Side-Chain Substitutions in a Minibinder Against a Head-Tail Connector Protein

The binder covered a largely helical surface of a head-tail connector protein from Apilactobacillus, where exposed hydrophobic side chains lay among amides and charged groups. All structures and binding outcomes here were computed predictions, with no measured affinities behind them.

The target sequence, possibly a single domain of the protein, was: MYFDNLVSKVKNAVKIPKEYTDEDTYINNLVKSAKLYVDNALDCIPDGNNDLYIFIIVQIAIFNYLNIDSNKATEYPIYITNAINQLKYI

The 93-residue starting binder was: SNKEALLRALENVEKAAEQVIKDDWETTSEEARQKIKDILAAMREAIEAGDLKELIKKFTSLLGALLSNDLASIELGEAGGDFLGVYQEAVNN

Co-folded model of the target and the binder:
């Protein structure tokens, strides 16, 4: 699945100009990885239009793009975990 | 109290949303800004009323309004996730 709407959201959050496309493929791969991580945490995969689901995928992708701090915990921070947990209570 | 904790968490969501709108002012329509403001006010009203079902519906609507306008940031993710943590404690109380 091509995620150019989600790539656009990640780019805006990390301050990459819209016209700078050199990292689009890399960011798309982060979005794909984020989607897989969320999907594996869920019993039922939400509709692709679910706003909380999209929000979580985008936030994980943002975190991974900016997570230069690989020497901290191997788990996502609590604000991501809280959001995934909320999604389980659809 | 749960209400006080929710109001503090909402304040942080409001601040993060206002900052991302400020950062993207030229690309954010007045209609989008007003919609986001109205949803935040509806969330405050839901908290004051103790209506947790309405609160989560309005929070989800807030996320939709932000996402449809490409309004995203780390700070918004942090504030939103922390708000959900407080919400979950209020529901489980």
């Amino acid at each position: 699945m091509y995620f150019d709407n989600l790539v656009s959201k990640v780019k805006n959050a990390v301050k990459i100009p819209k016209e700078y496309t050199d990292e689009d493929t890399y960011i798309n791969n982060l979005v794909k990885s984020a989607k897989l991580y969320v999907d594996n945490a869920l019993d039922c995969i939400p509709d692709g239009n679910n706003d909380l689901y999209i929000f979580i995928i985008v936030q994980i992708a943002i975190f991974n793009y900016l997570n230069i701090d690989s020497n901290k915990a191997t788990e996502y921070p609590i604000y991501i975990t809280n959001a995934i947990n909320q999604l389980k209570y659809i | 109290s749960n209400k006080e904790a929710l109001l503090r968490a909402l304040e942080n969501v409001e601040k993060a949303a206002e900052q991302v709108i400020k950062d993207d002012w030229e690309t954010t329509s007045e209609e989008a800004r007003q919609k986001i403001k109205d949803i935040l006010a509806a969330m405050r009203e839901a908290i004051e009323a103790g209506d947790l079902k309405e609160l989560i519906k309005k929070f989800t609507s807030l996320l939709g309004a932000l996402l449809s306008n490409d309004l995203a940031s780390i700070e918004l993710g942090e504030a939103g996730g922390d708000f959900l943590g407080v919400y979950q404690e209020a529901v489980n109380n």

In the starting model, binder helix 1 reached target Asn12 and Lys15. Helix 3 lay against target Leu52, Ile54 and Phe55, and the following loop met target Ser8, Lys9 and Gln59. Helix 4 ran from target Leu66 and Tyr79 to Asn82, Ala83 and Gln86. Each mutant was made from the incumbent, the best design up to that point, and compared with it.

Mutant 1. Leu63 to Asn, in binder helix 3, was predicted to be highly unfavorable for binding. The leucine had rested against target Leu52 and Phe55, whereas the asparagine kept only Phe55. Binder Asp70 also lost its hydrogen bond to target Ser8. A short polar amide probably covered this hydrophobic patch poorly. The starting design remained the incumbent.

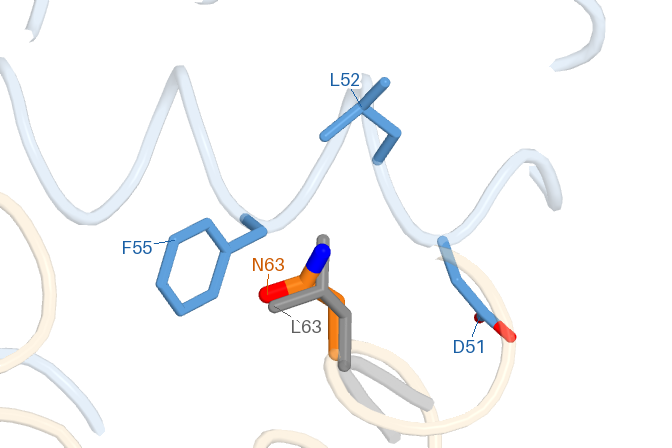
Leu63 to Asn is shown beside target Asp51, Leu52 and Phe55, with the old side chain gray, the new one orange and target residues blue. In every panel, a dashed line is a polar contact in that particular model; the description keeps to bonds found in a majority of the models.

Mutant 2. Leu84 to Phe with Tyr87 to Gln, both in binder helix 4, gave a prediction that was, in short, much worse. The phenylalanine kept the leucine's contacts with target Ala83 and Gln86 and added Leu52 and Asn82. At position 87, packing against target Gln86 gave way to a hydrogen bond, while binder Ile56 lost touch with that same residue. The ring may have crowded its site, but neither substitution could be blamed separately. Both were discarded.

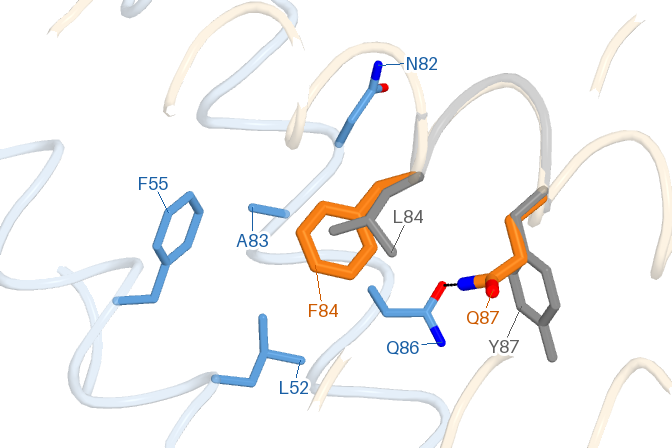
Leu84 to Phe and Tyr87 to Gln are shown with target Leu52, Phe55, Asn82, Ala83 and Gln86.

Mutant 3. With Ala41 to Glu and Gln88 to Ile, predicted binding worsened sharply. Position 41, in binder helix 2, had no lasting contact with the target before or after. Gln88, in helix 4, had hydrogen-bonded to target Gln86 and the backbone of Asn82; isoleucine, whose side chain cannot form such bonds, only grazed that region. The binder loop also lost its bonds to target Ser8 and Gln59. The lost polar contacts offered a plausible cause, although Glu41 may have contributed. Neither substitution was kept.

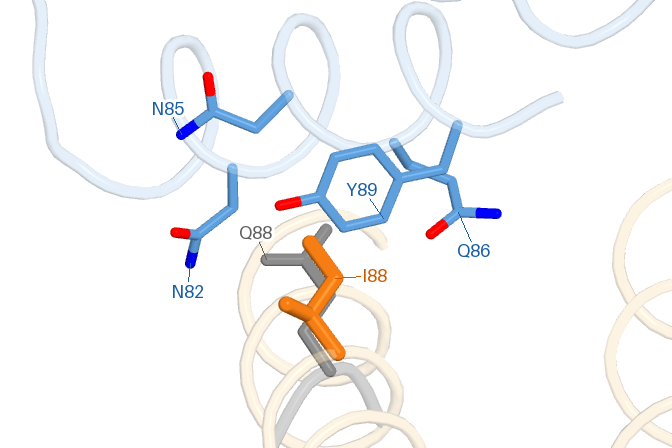
Gln88 to Ile is shown with target Asn82, Asn85, Gln86 and Tyr89.

Mutant 4. Gln88 to Glu greatly destabilized the modelled complex. The glutamine's hydrogen bonds disappeared, and the glutamate merely brushed target Tyr89. A new contact between binder Ile56 and target Ile90 did not compensate. Glutamate resembles glutamine in shape but has no side-chain hydrogen to donate, which suggested that this site wanted a donor. Gln88 stayed.

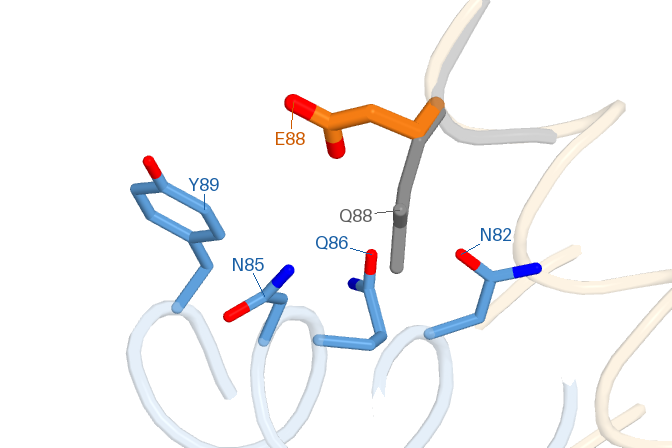
Gln88 to Glu is shown near target Asn82, Asn85, Gln86 and Tyr89.

Mutant 5. Gly85 to Ala, in binder helix 4, was expected to weaken the complex. The glycine had scarcely met target Asn82. The added methyl group pressed against it, and the backbone hydrogen bond between binder Gly81 and that asparagine was lost. Even a small side chain apparently hindered the close approach of the helix, and the glycine was retained.

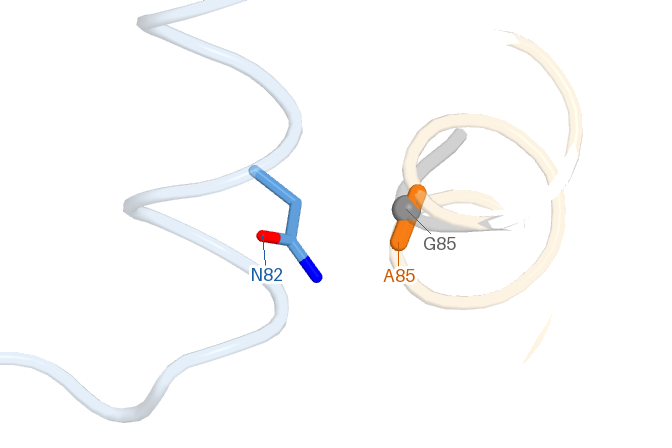
Gly85 to Ala is shown next to target Asn82.

Mutant 6. Leu84 to Asn was computed to be very unfavorable for binding. The leucine had fitted against target Ala83 and Gln86, but the mutant could not be placed reliably on the target, so its contacts were unknown. Since the two side chains are similar in size, the loss of hydrophobic character was the likely cause. The incumbent stood.

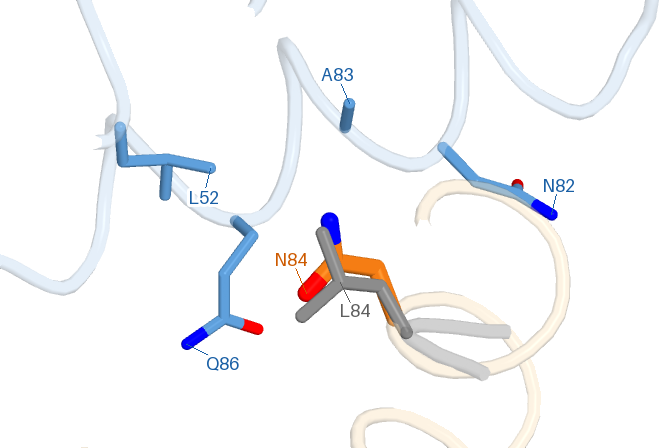
Leu84 to Asn is shown with target Leu52, Asn82, Ala83 and Gln86.

Mutant 7. For Ile74 to Phe, early in binder helix 4, the prediction in a word was better. The isoleucine had touched target Leu66, and the phenylalanine reached Ile62 as well. The larger ring presumably buried more of this nonpolar surface. This mutant became the incumbent.

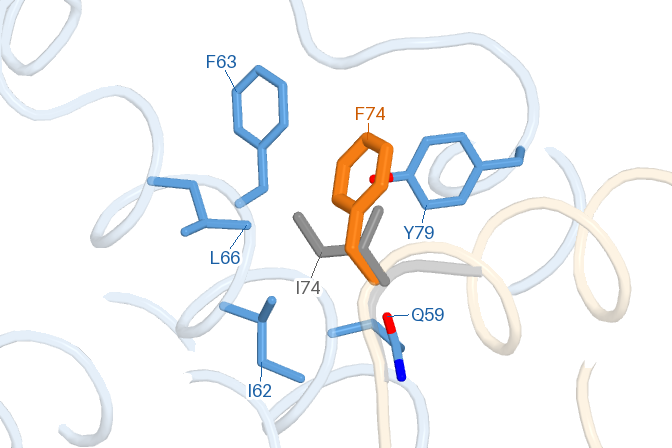
Ile74 to Phe is shown among target Gln59, Ile62, Phe63, Leu66 and Tyr79.

Mutant 8. With Glu78 to Gln, also in binder helix 4, predicted binding improved. Both side chains lay against target Tyr79, so the contacts did not explain the gain. A neutral amide may have cost less than a carboxylate to draw out of water beside the ring. Gln78 was carried forward with Phe74.

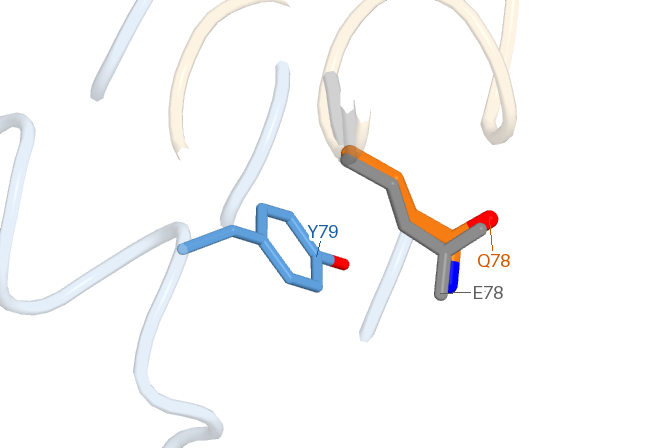
Glu78 to Gln is shown beside target Tyr79.

Mutant 9. Thr60 to Ile, in binder helix 3, left the predicted stability of the complex about unchanged. The threonine had made only glancing contact with target Asp51, while the isoleucine settled against Leu52. This added hydrophobic contact brought no clear benefit, and Thr60 was kept.

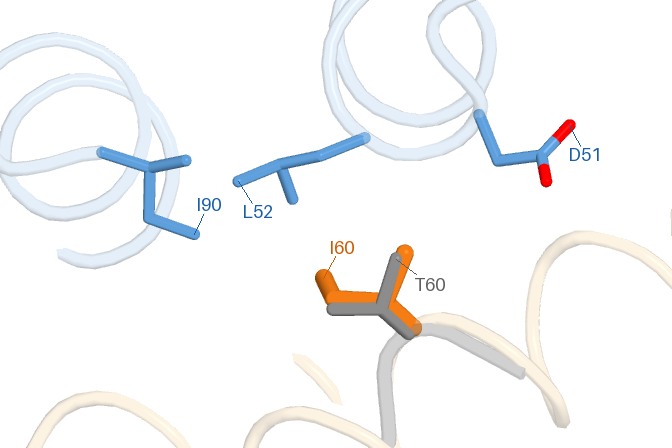
Thr60 to Ile is shown with target Asp51, Leu52 and Ile90.

Mutant 10. Gly85 to Asp was expected to weaken the complex severely. Where the glycine had just skimmed target Asn82, the aspartate gave no trustworthy bound arrangement. Taken with the alanine result, this suggested too little room for a side chain, with charge perhaps adding to the penalty. The substitution was rejected.

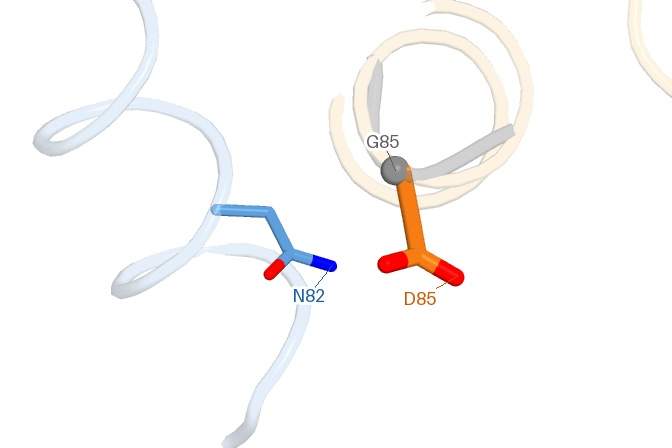
Gly85 to Asp is shown next to target Asn82.

Mutant 11. Asp70 to Lys, in the binder loop between helices 3 and 4, was strongly unfavorable for predicted binding. The aspartate had formed a salt bridge with target Lys9 and a hydrogen bond with Ser8. The lysine kept only the backbone hydrogen bond with target Asn12. Nearby backbone bonds also vanished, between binder Leu67 and target Lys9 and between binder Ser73 and target Gln59. Reversing the charge probably replaced attraction with repulsion and unsettled the loop. Asp70 remained.

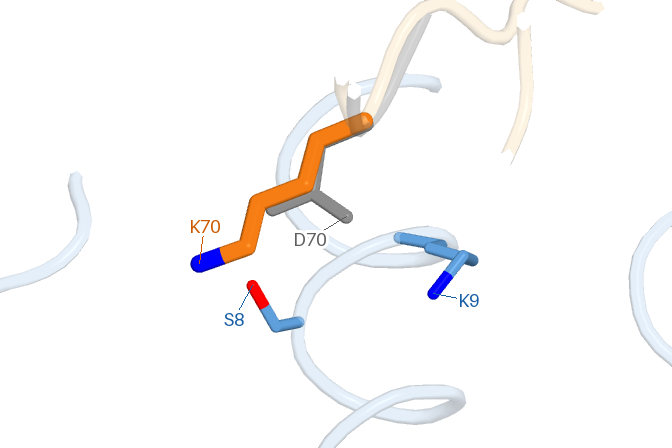
Asp70 to Lys is shown with target Ser8 and Lys9.

Mutant 12. Gly81 to Arg with Tyr87 to Leu was, put briefly, far worse in the prediction. In the incumbent, Gly81 had made a backbone hydrogen bond with target Asn82, and Tyr87 had leaned on target Gln86. The mutant's position on the target was too uncertain to assign contacts. Arginine may have been too bulky for so close an approach, but the loss of the tyrosine could also have mattered. Both substitutions were dropped.

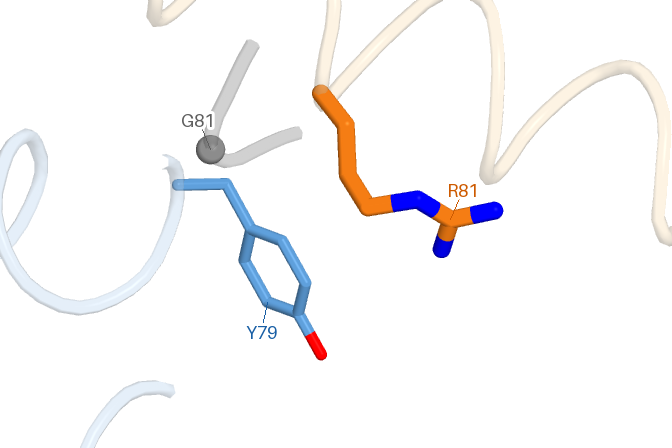
Gly81 to Arg is shown near target Tyr79.

Mutant 13. With Ala72 to Val and Gln88 to Arg, predicted binding improved. In the binder loop, valine turned the alanine's faint contact with target Lys9 and Ala13 into firm packing. The arginine gave up the bond to the backbone of target Asn82, but kept a hydrogen bond to Gln86 and lay against Tyr89. Unlike isoleucine and glutamate, it could still act as a donor. Either substitution might have supplied the gain, and both entered the incumbent.

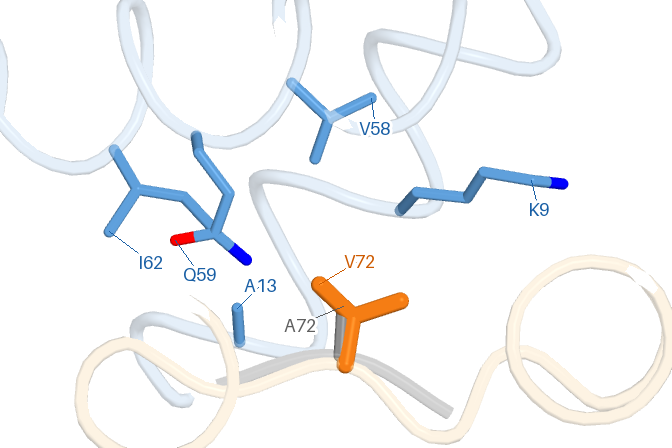
Ala72 to Val is shown with target Lys9, Ala13, Val58, Gln59 and Ile62.

Mutant 14. Phe74 to Trp left the modelled complex about as stable as before. The tryptophan preserved the contacts with target Ile62 and Leu66 and added a hydrogen bond to Tyr79. The site seemed to accept either aromatic ring, and the new bond may only have replaced one with water. Phe74 was retained.

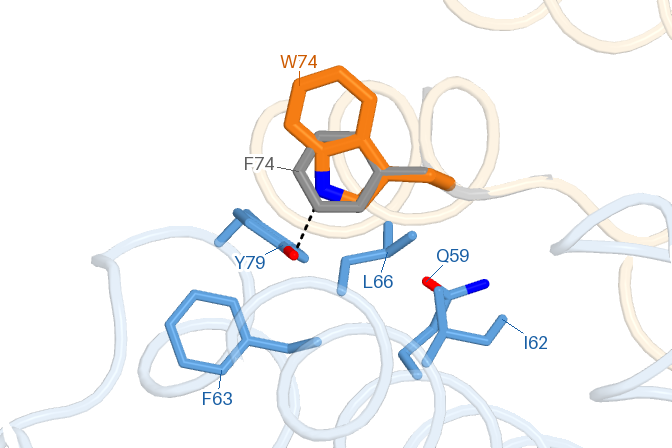
Phe74 to Trp is shown among target Gln59, Ile62, Phe63, Leu66 and Tyr79.

Mutant 15. Leu63 to Asp with Leu84 to Glu was expected to weaken the complex greatly. The first leucine had covered target Leu52 and Phe55, and the second Ala83 and Gln86. With both replaced, no dependable model of the complex emerged. Burying carboxylates at these sites was probably costly, in keeping with the earlier asparagine mutants, although the share of each was unknown. The incumbent was unchanged.

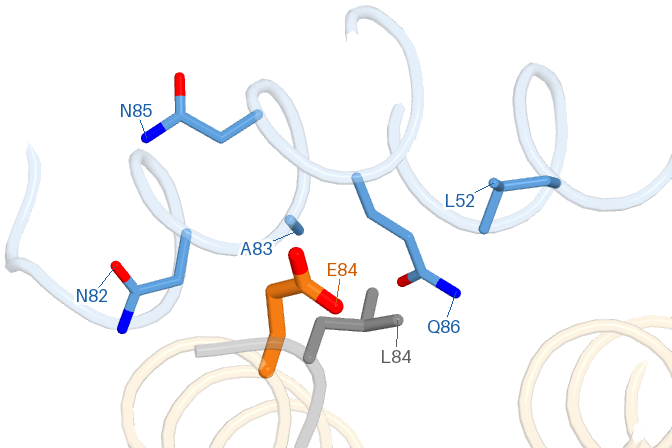
Leu84 to Glu is shown with target Leu52, Asn82, Ala83, Asn85 and Gln86.

Mutant 16. Asp23 to Leu with Leu84 to Ala was predicted to be unfavorable for binding. Asp23, in binder helix 1, had formed a salt bridge with target Lys15 in the starting model, but by now it hardly reached that residue, and the leucine did no more. Ala84 kept target Gln86 but lost Ala83, and binder Gly81 lost its backbone bond to target Asn82. An underfilled site at position 84 was the likelier cause, though it was not tested alone. Neither substitution was adopted.

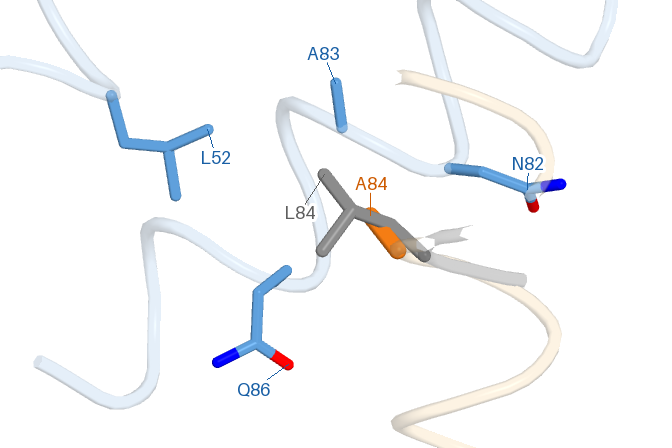
Leu84 to Ala is shown with target Leu52, Asn82, Ala83 and Gln86.

Mutant 17. Leu76 to His with Leu84 to Gln, both in binder helix 4, drew a short verdict from the prediction: much worse. The histidine lay against target Phe55, which Leu76 had only skirted. Gln84 kept the leucine's contacts with target Ala83 and Gln86, while binder Val72 lost target Ala13. The contacts explained little of so large a decline. Placing polar groups against nonpolar surface may have been costly at either position, and the pair was discarded.

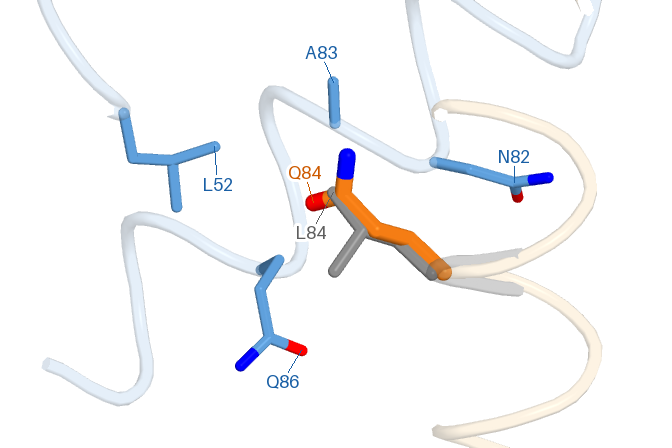
Leu84 to Gln is shown with target Leu52, Asn82, Ala83 and Gln86.

The best design overall was mutant 13, which carried Ala72 to Val, Ile74 to Phe, Glu78 to Gln and Gln88 to Arg. It was predicted to bind far better than the starting design, and its interface was modelled with confidence.

Its sequence was: SNKEALLRALENVEKAAEQVIKDDWETTSEEARQKIKDILAAMREAIEAGDLKELIKKFTSLLGALLSNDLVSFELGQAGGDFLGVYREAVNN

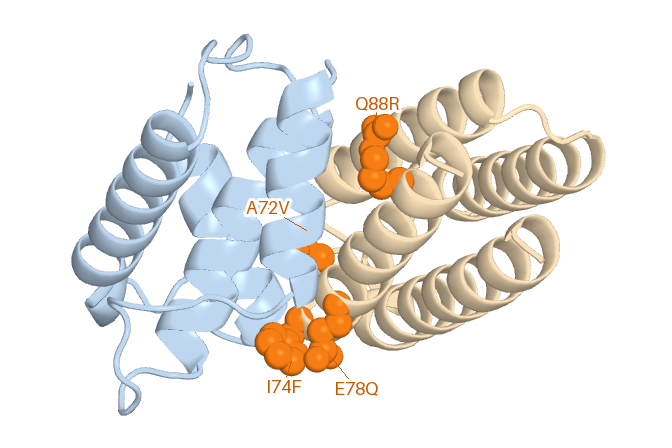
The final complex is shown with the target pale blue, the binder pale orange and the side chains that differ from the start as orange spheres.

Against this target, the predictions favored hydrophobic side chains of suitable size at the main packing sites. These were leucine at binder position 63 against target Leu52 and Phe55, leucine at 84 against target Ala83 and Gln86, and an aromatic ring at 74 against target Ile62 and Leu66. Binder Leu67 also made extensive contact around target Ile54 and Phe55, but was never varied.

Among the polar positions, the predictions favored aspartate at binder position 70 opposite target Lys9, a neutral amide at 78 beside target Tyr79, and a hydrogen-bond donor at 88 for target Gln86. Glycine was preferred at binder position 85, next to target Asn82. Support for the binder's Val72, Gly81 and Tyr87, and for arginine over glutamine at 88, came only from paired substitutions. The features to avoid, by the same predictions, were polar or charged residues at binder positions 63 and 84, a positive charge at 70, a negative charge at 88 and added bulk at 85.